A tryptophan, with its broad indole ring, sits just ahead of the active-site cysteines of thioredoxin, the target of this series of antibody Fv variants. All structures and binding outcomes described here were computed, not measured.

Target sequence: MSEDITSVDDQSFNSEVISCKGFVLVDFWAEWCRPCKSLMPYIEQLARDKKGKVKVCKFNVDGETDVPSKYGIQSIPTLIIFQDGKEIARKVGIINDLSSWVNNKIS

Starting design: VH: QVELVQSGAEVKKPGESLKISCKGSGYNFTILTIGWVRQAPGKGLEWMGIIQIRYSFIRYSPSFQGQVTISADKSISTAYLQWSSLKASDTAMYYCATNVGKHYGLFYWGQGTLVTVSS VL: DIALTQPASVSGSPGQSITISCTGTSSLMGDDGTISWYQQHPGKAPKLMIYDVSNRPSGVSNRFSGSKSGNTASLTISGLQAEDEADYYCSSFIKSDMITVFGGGTKLTVL

Folding the sequences together gives this model.
Amino acid sequence: MSEDITSVDDQSFNSEVISCKGFVLVDFWAEWCRPCKSLMPYIEQLARDKKGKVKVCKFNVDGETDVPSKYGIQSIPTLIIFQDGKEIARKVGIINDLSSWVNNKIS
Amino acid sequence: QVELVQSGAEVKKPGESLKISCKGSGYNFTILTIGWVRQAPGKGLEWMGIIQIRYSFIRYSPSFQGQVTISADKSISTAYLQWSSLKASDTAMYYCATNVGKHYGLFYWGQGTLVTVSS
Amino acid sequence: DIALTQPASVSGSPGQSITISCTGTSSLMGDDGTISWYQQHPGKAPKLMIYDVSNRPSGVSNRFSGSKSGNTASLTISGLQAEDEADYYCSSFIKSDMITVFGGGTKLTVL
């Protein structure tokens, strides 16, 4: 597991994501989600490449209710980019070029 | 607290279809992972598969893949186990059960549905 | 890789401690497998006694404990009581496969 990715849940989401200044990418995933696990190496690489520019978090949706409900997470993987606690972009499902998508949204 | 209430006992003939239900209450049903467990008379527990309700993810035991259909209806907080054509060997007690959070033990169990298939 | 092996039966006297074993492959018993134990009295649904190898759900007596060493998990019941007489099943949930495997069950008799 990458030390550059912060695991968050219903209890820590506000402090780790919403109260964070700057850009935060949140990867909504679960152990049973094969596409989510296939995406994880790319999320890990992004976290290394964007260290200091984008905080990368992962949210395991199993057993969590509040955050998934608040942000309307109905399928996974779902990626959401926050800026200063405000959602500015999301991508649902399989993403072919994560780095390009993130770069376009934070520029 | 989660409560799982299953549909009543069934007496069927070979070749008939059947759909049994597991209705949940007392917890947000959509975040549950509902598992189905079979127990033939005098035998042990057999895991059949799971459904994660919110995301409609289904995983079957290899032994039961293609033998049954697992589904759910979120609007009425109900999971289903379904056969298109019952066999005498399907005679068993069927339990639904669920985990809690990220712990994969089966914390809550339905009361069971006895299915008897005989000519 | 698909079987958890338990003794068919064990017995003990009131007040004694007994241990029920559950042995499987490294895939079932390693870091990818999450071990649980269930108690089942005749005519009733199973009840979770131990999850994640050694944790007790709320309401389960501390007379029940779980452990794992190598490819063998153990359920230990101390201070054996007549009500402990039941069938006991171990299980492993395999995270990479998202499947559960049950052991064959152990009948505990209290003499």

Numbering runs sequentially along each chain. Binder residues are marked VH or VL, and unmarked residues belong to the target.

## Trial 1: VH K102H

For the VH K102H variant, the predicted strength of binding shrank. The edit replaced a long, positive side chain in CDR-H3 with a shorter, mostly neutral ring. Neither the start nor the variant could be placed reliably on the target, so no contact explained the decline.

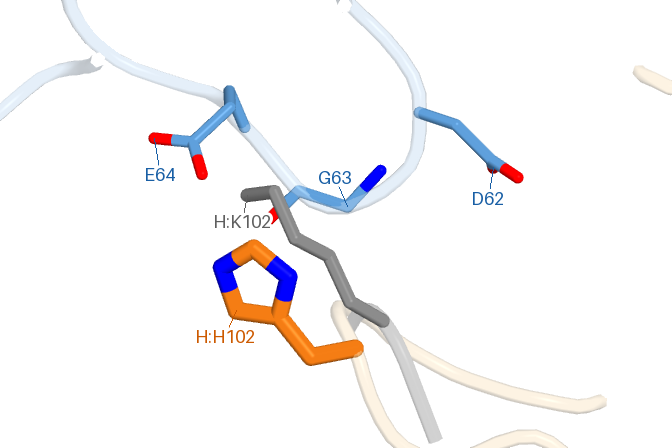
VH K102H is overlaid near Asp62, Gly63 and Glu64, with the old side chain gray, the new one orange and target residues blue. Here and below, any dashes link polar atoms that lie close in one sampled model; some don't hold up in repeat predictions, and the text doesn't count them.

## Trial 2: VH N28V and VL D97K

Combining VH N28V with VL D97K reduced predicted binding relative to the start. A CDR-H1 amide became hydrophobic, and a CDR-L3 charge turned from negative to positive. The binding geometry remained uncertain, and the two effects could not be separated.

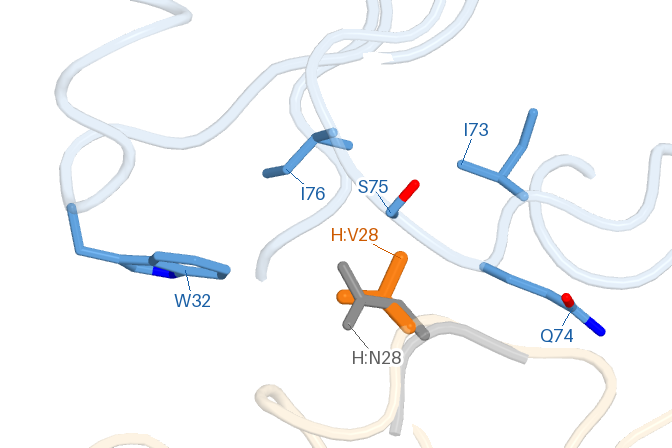
VH N28V is overlaid near target Trp32 and Ile73 to Ile76.

## Trial 3: VH I31V and R54G

The VH I31V and R54G substitutions lowered the modelled affinity. One trimmed a methyl group from CDR-H1, and the other removed an entire charged side chain from CDR-H2. No dependable contacts were available to show which mattered.

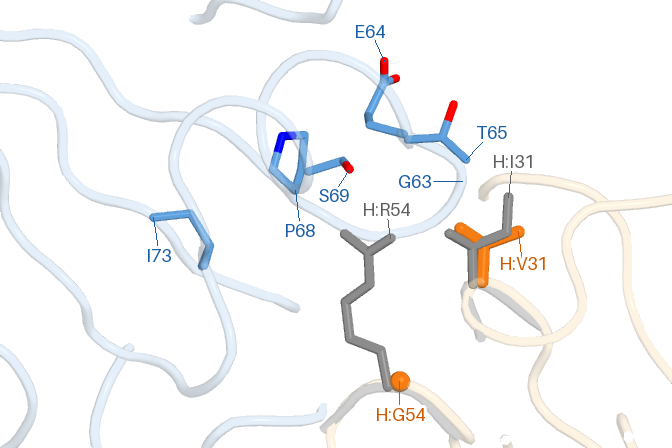
VH I31V and R54G appear with target Thr65, Pro68, Ser69 and Ile73.

## Trial 4: VH K102I

When VH K102I was applied, contact with the target was expected to weaken. The complex was again poorly defined, but both histidine and isoleucine had now fallen short of lysine, suggesting that its charge or reach was useful. The start remained the best design so far.

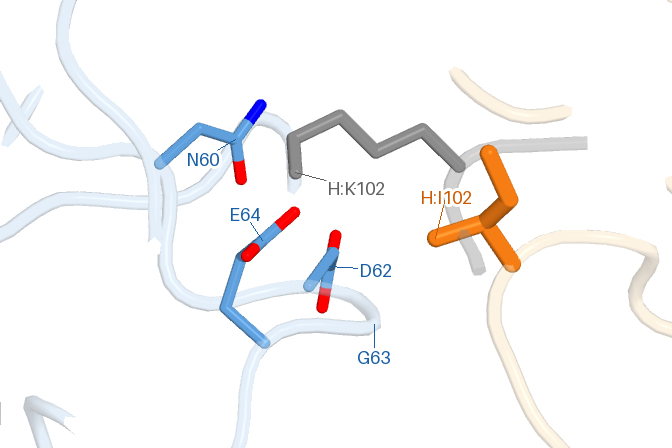
VH K102I is shown with target Asn60, Asp62, Gly63 and Glu64.

## Trial 5: VL D97E

VL D97E was predicted to make the binder more potent, and it was carried forward. Glutamate kept the negative charge in CDR-L3 while extending it by one methylene. The Fv now took up a well-defined position, yet VL Glu97 made no consistent target contact, leaving the gain without a direct explanation.

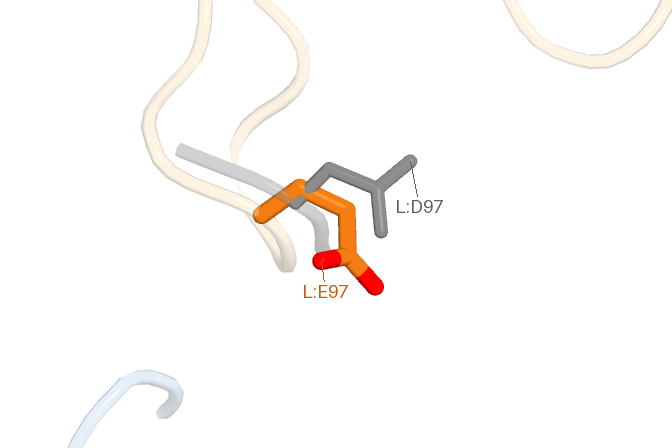
VL D97E is overlaid with no target residue close enough to be drawn.

## Trial 6: VH I31L

With VH I31L, computed binding strength fell below that of the best design so far. VH Ile31 had rested against Thr65 in a target helix, whereas the leucine variant had no reliable placement. Since the two side chains are isomers, shape was the likely cause.

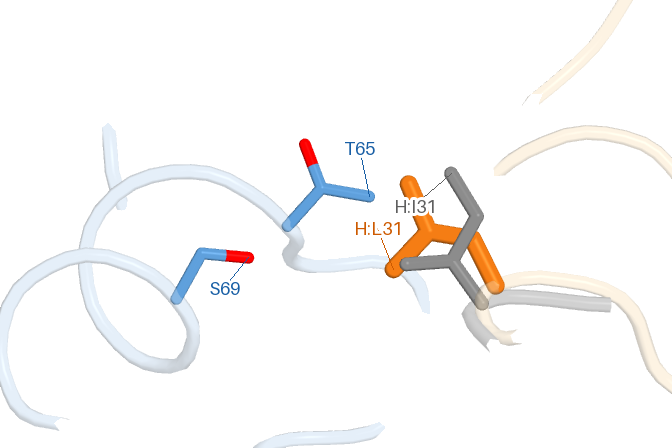
VH I31L appears beside target Thr65 and Ser69.

## Trial 7: VH F57D

VH F57D did essentially nothing to predicted binding and was not kept. Aspartate lay against Trp32, as the CDR-H2 phenylalanine had. Elsewhere, VH Arg59 gained a hydrogen bond to the Trp32 backbone, while VH Gln52 lost one to Asp62. These changes may have offset each other, and an aromatic ring appeared dispensable here.

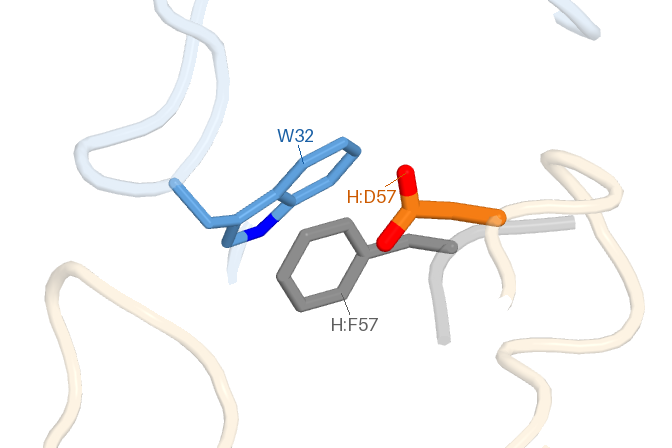
VH F57D is shown against target Trp32.

## Trial 8: VL S96T

The VL S96T substitution was about neutral for modelled affinity, and serine stayed. In CDR-L3, VL Ser96 had only grazed Glu31, and the threonine merely brushed Lys37. A position so peripheral probably had little to gain from an extra methyl group.

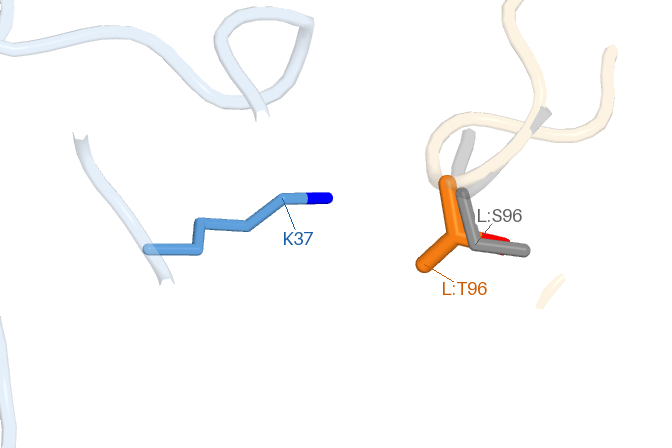
VL S96T is overlaid near target Lys37.

## Trial 9: VH I31Q and G101Y

With VH I31Q and G101Y applied, the hold on the target was expected to weaken. VH Ile31 had leaned on Thr65, and VH Gly101 in CDR-H3 had lightly touched Gly63, but the variant's contacts were uncertain. Tyrosine may have crowded that approach or reshaped the loop, although the glutamine could equally have been responsible.

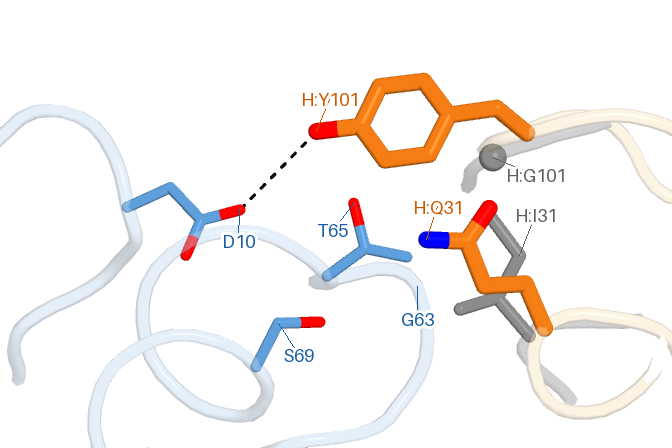
VH I31Q and G101Y appear with target Asp10, Gly63, Thr65 and Ser69.

## Trial 10: VH Y55N and K102Y

VH Y55N and K102Y left the binder far less potent in the prediction. VH Tyr55 in CDR-H2 had nestled among Trp32, Val61, Ile73, Gln74 and Ser75, while VH Lys102 had lain along Gly63 and Glu64, forming a salt bridge with the latter. The variant could not be positioned with confidence. Asparagine presumably covered too little of the first patch, and tyrosine offered no charge to the second, though their shares of the loss were unknown.

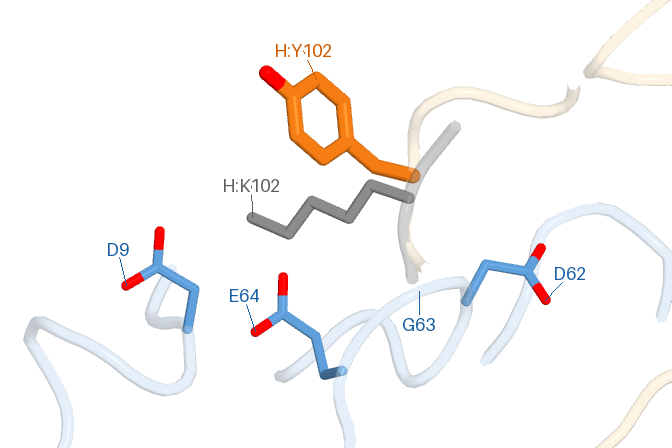
VH K102Y is laid onto the earlier pose near target Asp9, Asp62, Gly63 and Glu64.

## Trial 11: VH R54M

For the VH R54M variant, predicted binding strength declined. VH Arg54 had made a hydrogen bond to Ser69 on the target helix, and with methionine the complex became ill defined. Methionine retains much of arginine's length, so the missing charged, hydrogen-bonding tip was a plausible cause.

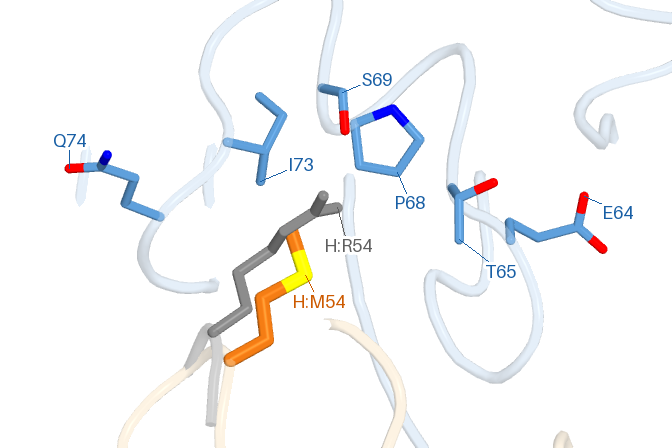
VH R54M is shown with target Glu64, Pro68, Ser69 and Ile73.

## Trial 12: VH Y55M

The computed effect of VH Y55M was to reduce binding. Tyrosine had spanned Trp32, Val61 and the loop from Ile73 to Ser75, whereas methionine gave no trustworthy arrangement. This single edit suggested that a flexible hydrophobic chain could not stand in for the broad, rigid phenol ring.

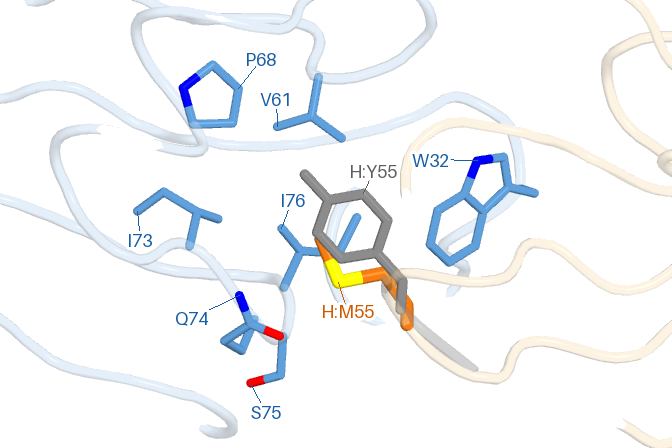
VH Y55M appears among target Trp32, Val61 and Ile73 to Ile76.

## Trial 13: VH R54K and Y55L

The VH R54K and Y55L substitutions sharply reduced predicted affinity. They replaced both the partner of Ser69 and the ring beside Trp32, and the Fv's placement became uncertain. Keeping a positive charge and a hydrophobic side chain was apparently insufficient, though neither edit was tested alone.

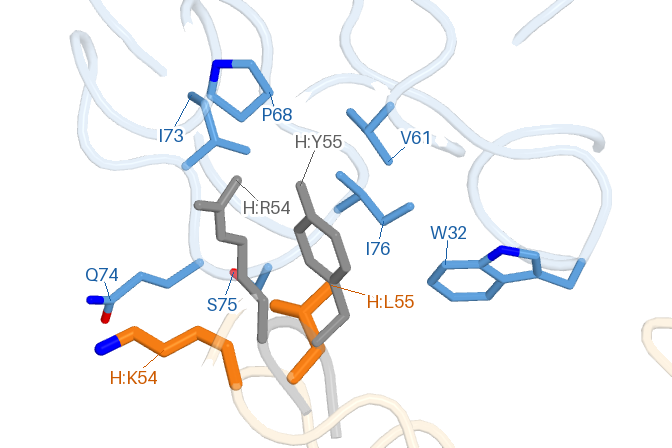
VH R54K and Y55L are laid onto the earlier pose near target Trp32, Val61, Pro68 and Ile73 to Ile76.

## Trial 14: VH Q52F and VL M98A

When VH Q52F and VL M98A were applied, binding was expected to strengthen greatly, and both joined VL D97E in the best design so far. VH Gln52 in CDR-H2 had touched Trp32 and hydrogen-bonded to Asp62. Phenylalanine gave up that bond but stayed against the indole. In CDR-L3, alanine preserved methionine's contact with the same tryptophan.

An aromatic partner may have suited the indole better, and the smaller VL residue may have given it room. Neither edit could be credited separately.

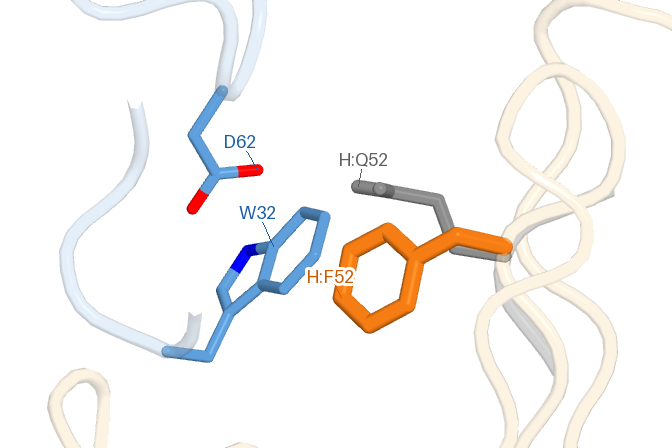
VH Q52F is shown with target Trp32 and Asp62.

## Trial 15: VH F52D and Y55S

VH F52D and Y55S were predicted to render the binder far less potent. Both rings had met Trp32, and VH Tyr55 had also reached Val61, Ile73 and Gln74. Their small, polar replacements yielded no dependable complex, probably because so much nonpolar surface was removed at once.

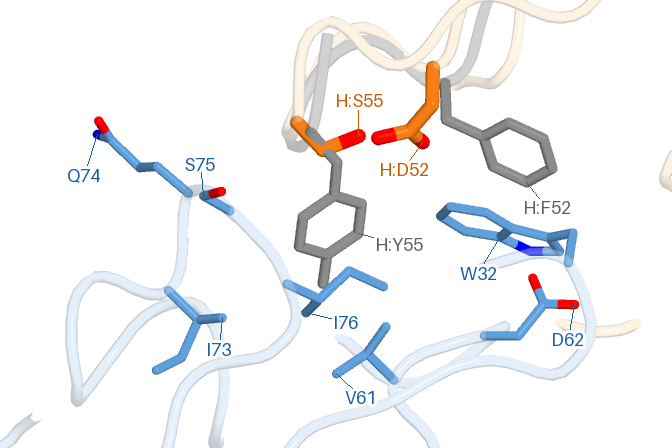
VH F52D and Y55S are laid onto the earlier pose near target Trp32, Val61, Asp62 and Ile73 to Ile76.

## Trial 16: VH I31D

For the VH I31D variant, modelled binding strength grew, and the edit was retained. Aspartate sat against Thr65 just as isoleucine had, while VH Arg54 exchanged its hydrogen bond to Ser69 for simple packing. A short polar group may have suited this spot better than isoleucine or leucine, but the contacts did not clearly account for the gain.

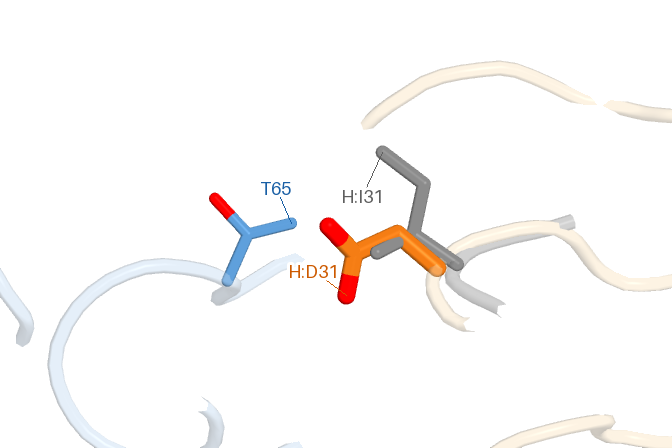
VH I31D appears beside target Thr65.

## Trial 17: VH D31E and Y55H

Together, VH D31E and Y55H reduced predicted binding relative to the best design so far. Glutamate maintained the Thr65 contact. Histidine still met Trp32 and Val61 and made a hydrogen bond to the Gln74 backbone, but lacked tyrosine's packing along Ile73 to Ile76. VH Arg54 left Ser69 and bonded to the Ile73 backbone, and VH Tyr104 stopped packing against Asp62. The new hydrogen bonds seemingly did not repay the lost packing, although a cost from the longer acid could not be excluded.

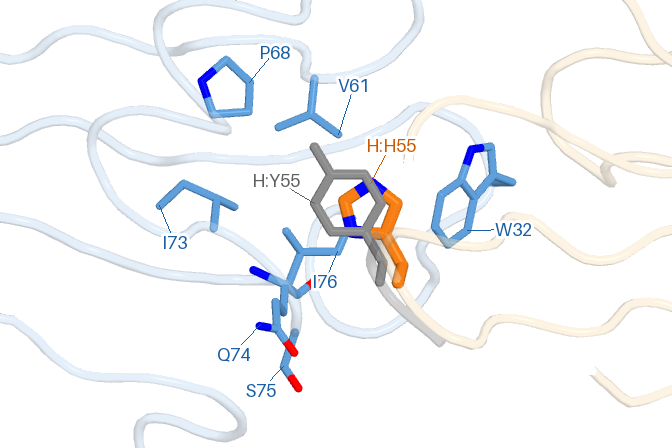
VH Y55H is shown among target Trp32, Val61 and Ile73 to Ile76.

## The resulting design

The best design overall came from trial 16 and carried VH I31D, VH Q52F, VL D97E and VL M98A. It had a confidently modelled interface and was predicted to bind far better than the start.

Final design: VH: QVELVQSGAEVKKPGESLKISCKGSGYNFTDLTIGWVRQAPGKGLEWMGIIFIRYSFIRYSPSFQGQVTISADKSISTAYLQWSSLKASDTAMYYCATNVGKHYGLFYWGQGTLVTVSS VL: DIALTQPASVSGSPGQSITISCTGTSSLMGDDGTISWYQQHPGKAPKLMIYDVSNRPSGVSNRFSGSKSGNTASLTISGLQAEDEADYYCSSFIKSEAITVFGGGTKLTVL

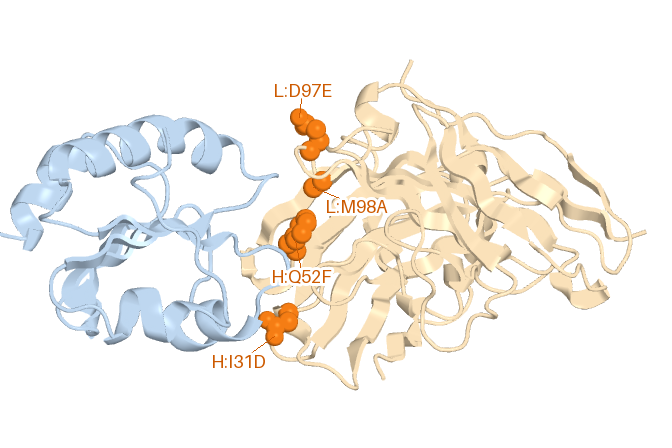
The final complex shows the target in pale blue and the binder in pale orange, with side chains that differ from the start as orange spheres.

## What the target asked of a binder

The predictions favored enclosing Trp32 with VH Phe52, VH Tyr55 and the small VL Ala98. VH Phe57 also touched the indole but tolerated replacement by aspartate. VH Tyr55 linked the tryptophan to Val61 and the loop from Ile73 to Ile76, and every variant lacking it fared worse, although only methionine was tried alone.

Around this core, the models preferred charged and polar side chains. VH Lys102 paired with Glu64, VH Tyr104 hydrogen-bonded to Asp62, VH Arg54 lay across Pro68, Ser69 and Ile73, and the short VH Asp31 met Thr65. In the final complex, VL Glu97 formed a salt bridge with Arg34, perhaps easing that residue's closeness to the like-charged VH Arg59.

The changes to avoid, by these predictions, were smaller or nonaromatic side chains at VH 55, loss of the positive residues at VH 54 and VH 102, and leucine at VH 31. Broad aromatic packing around the tryptophan appeared to be worth more than an extra hydrogen bond.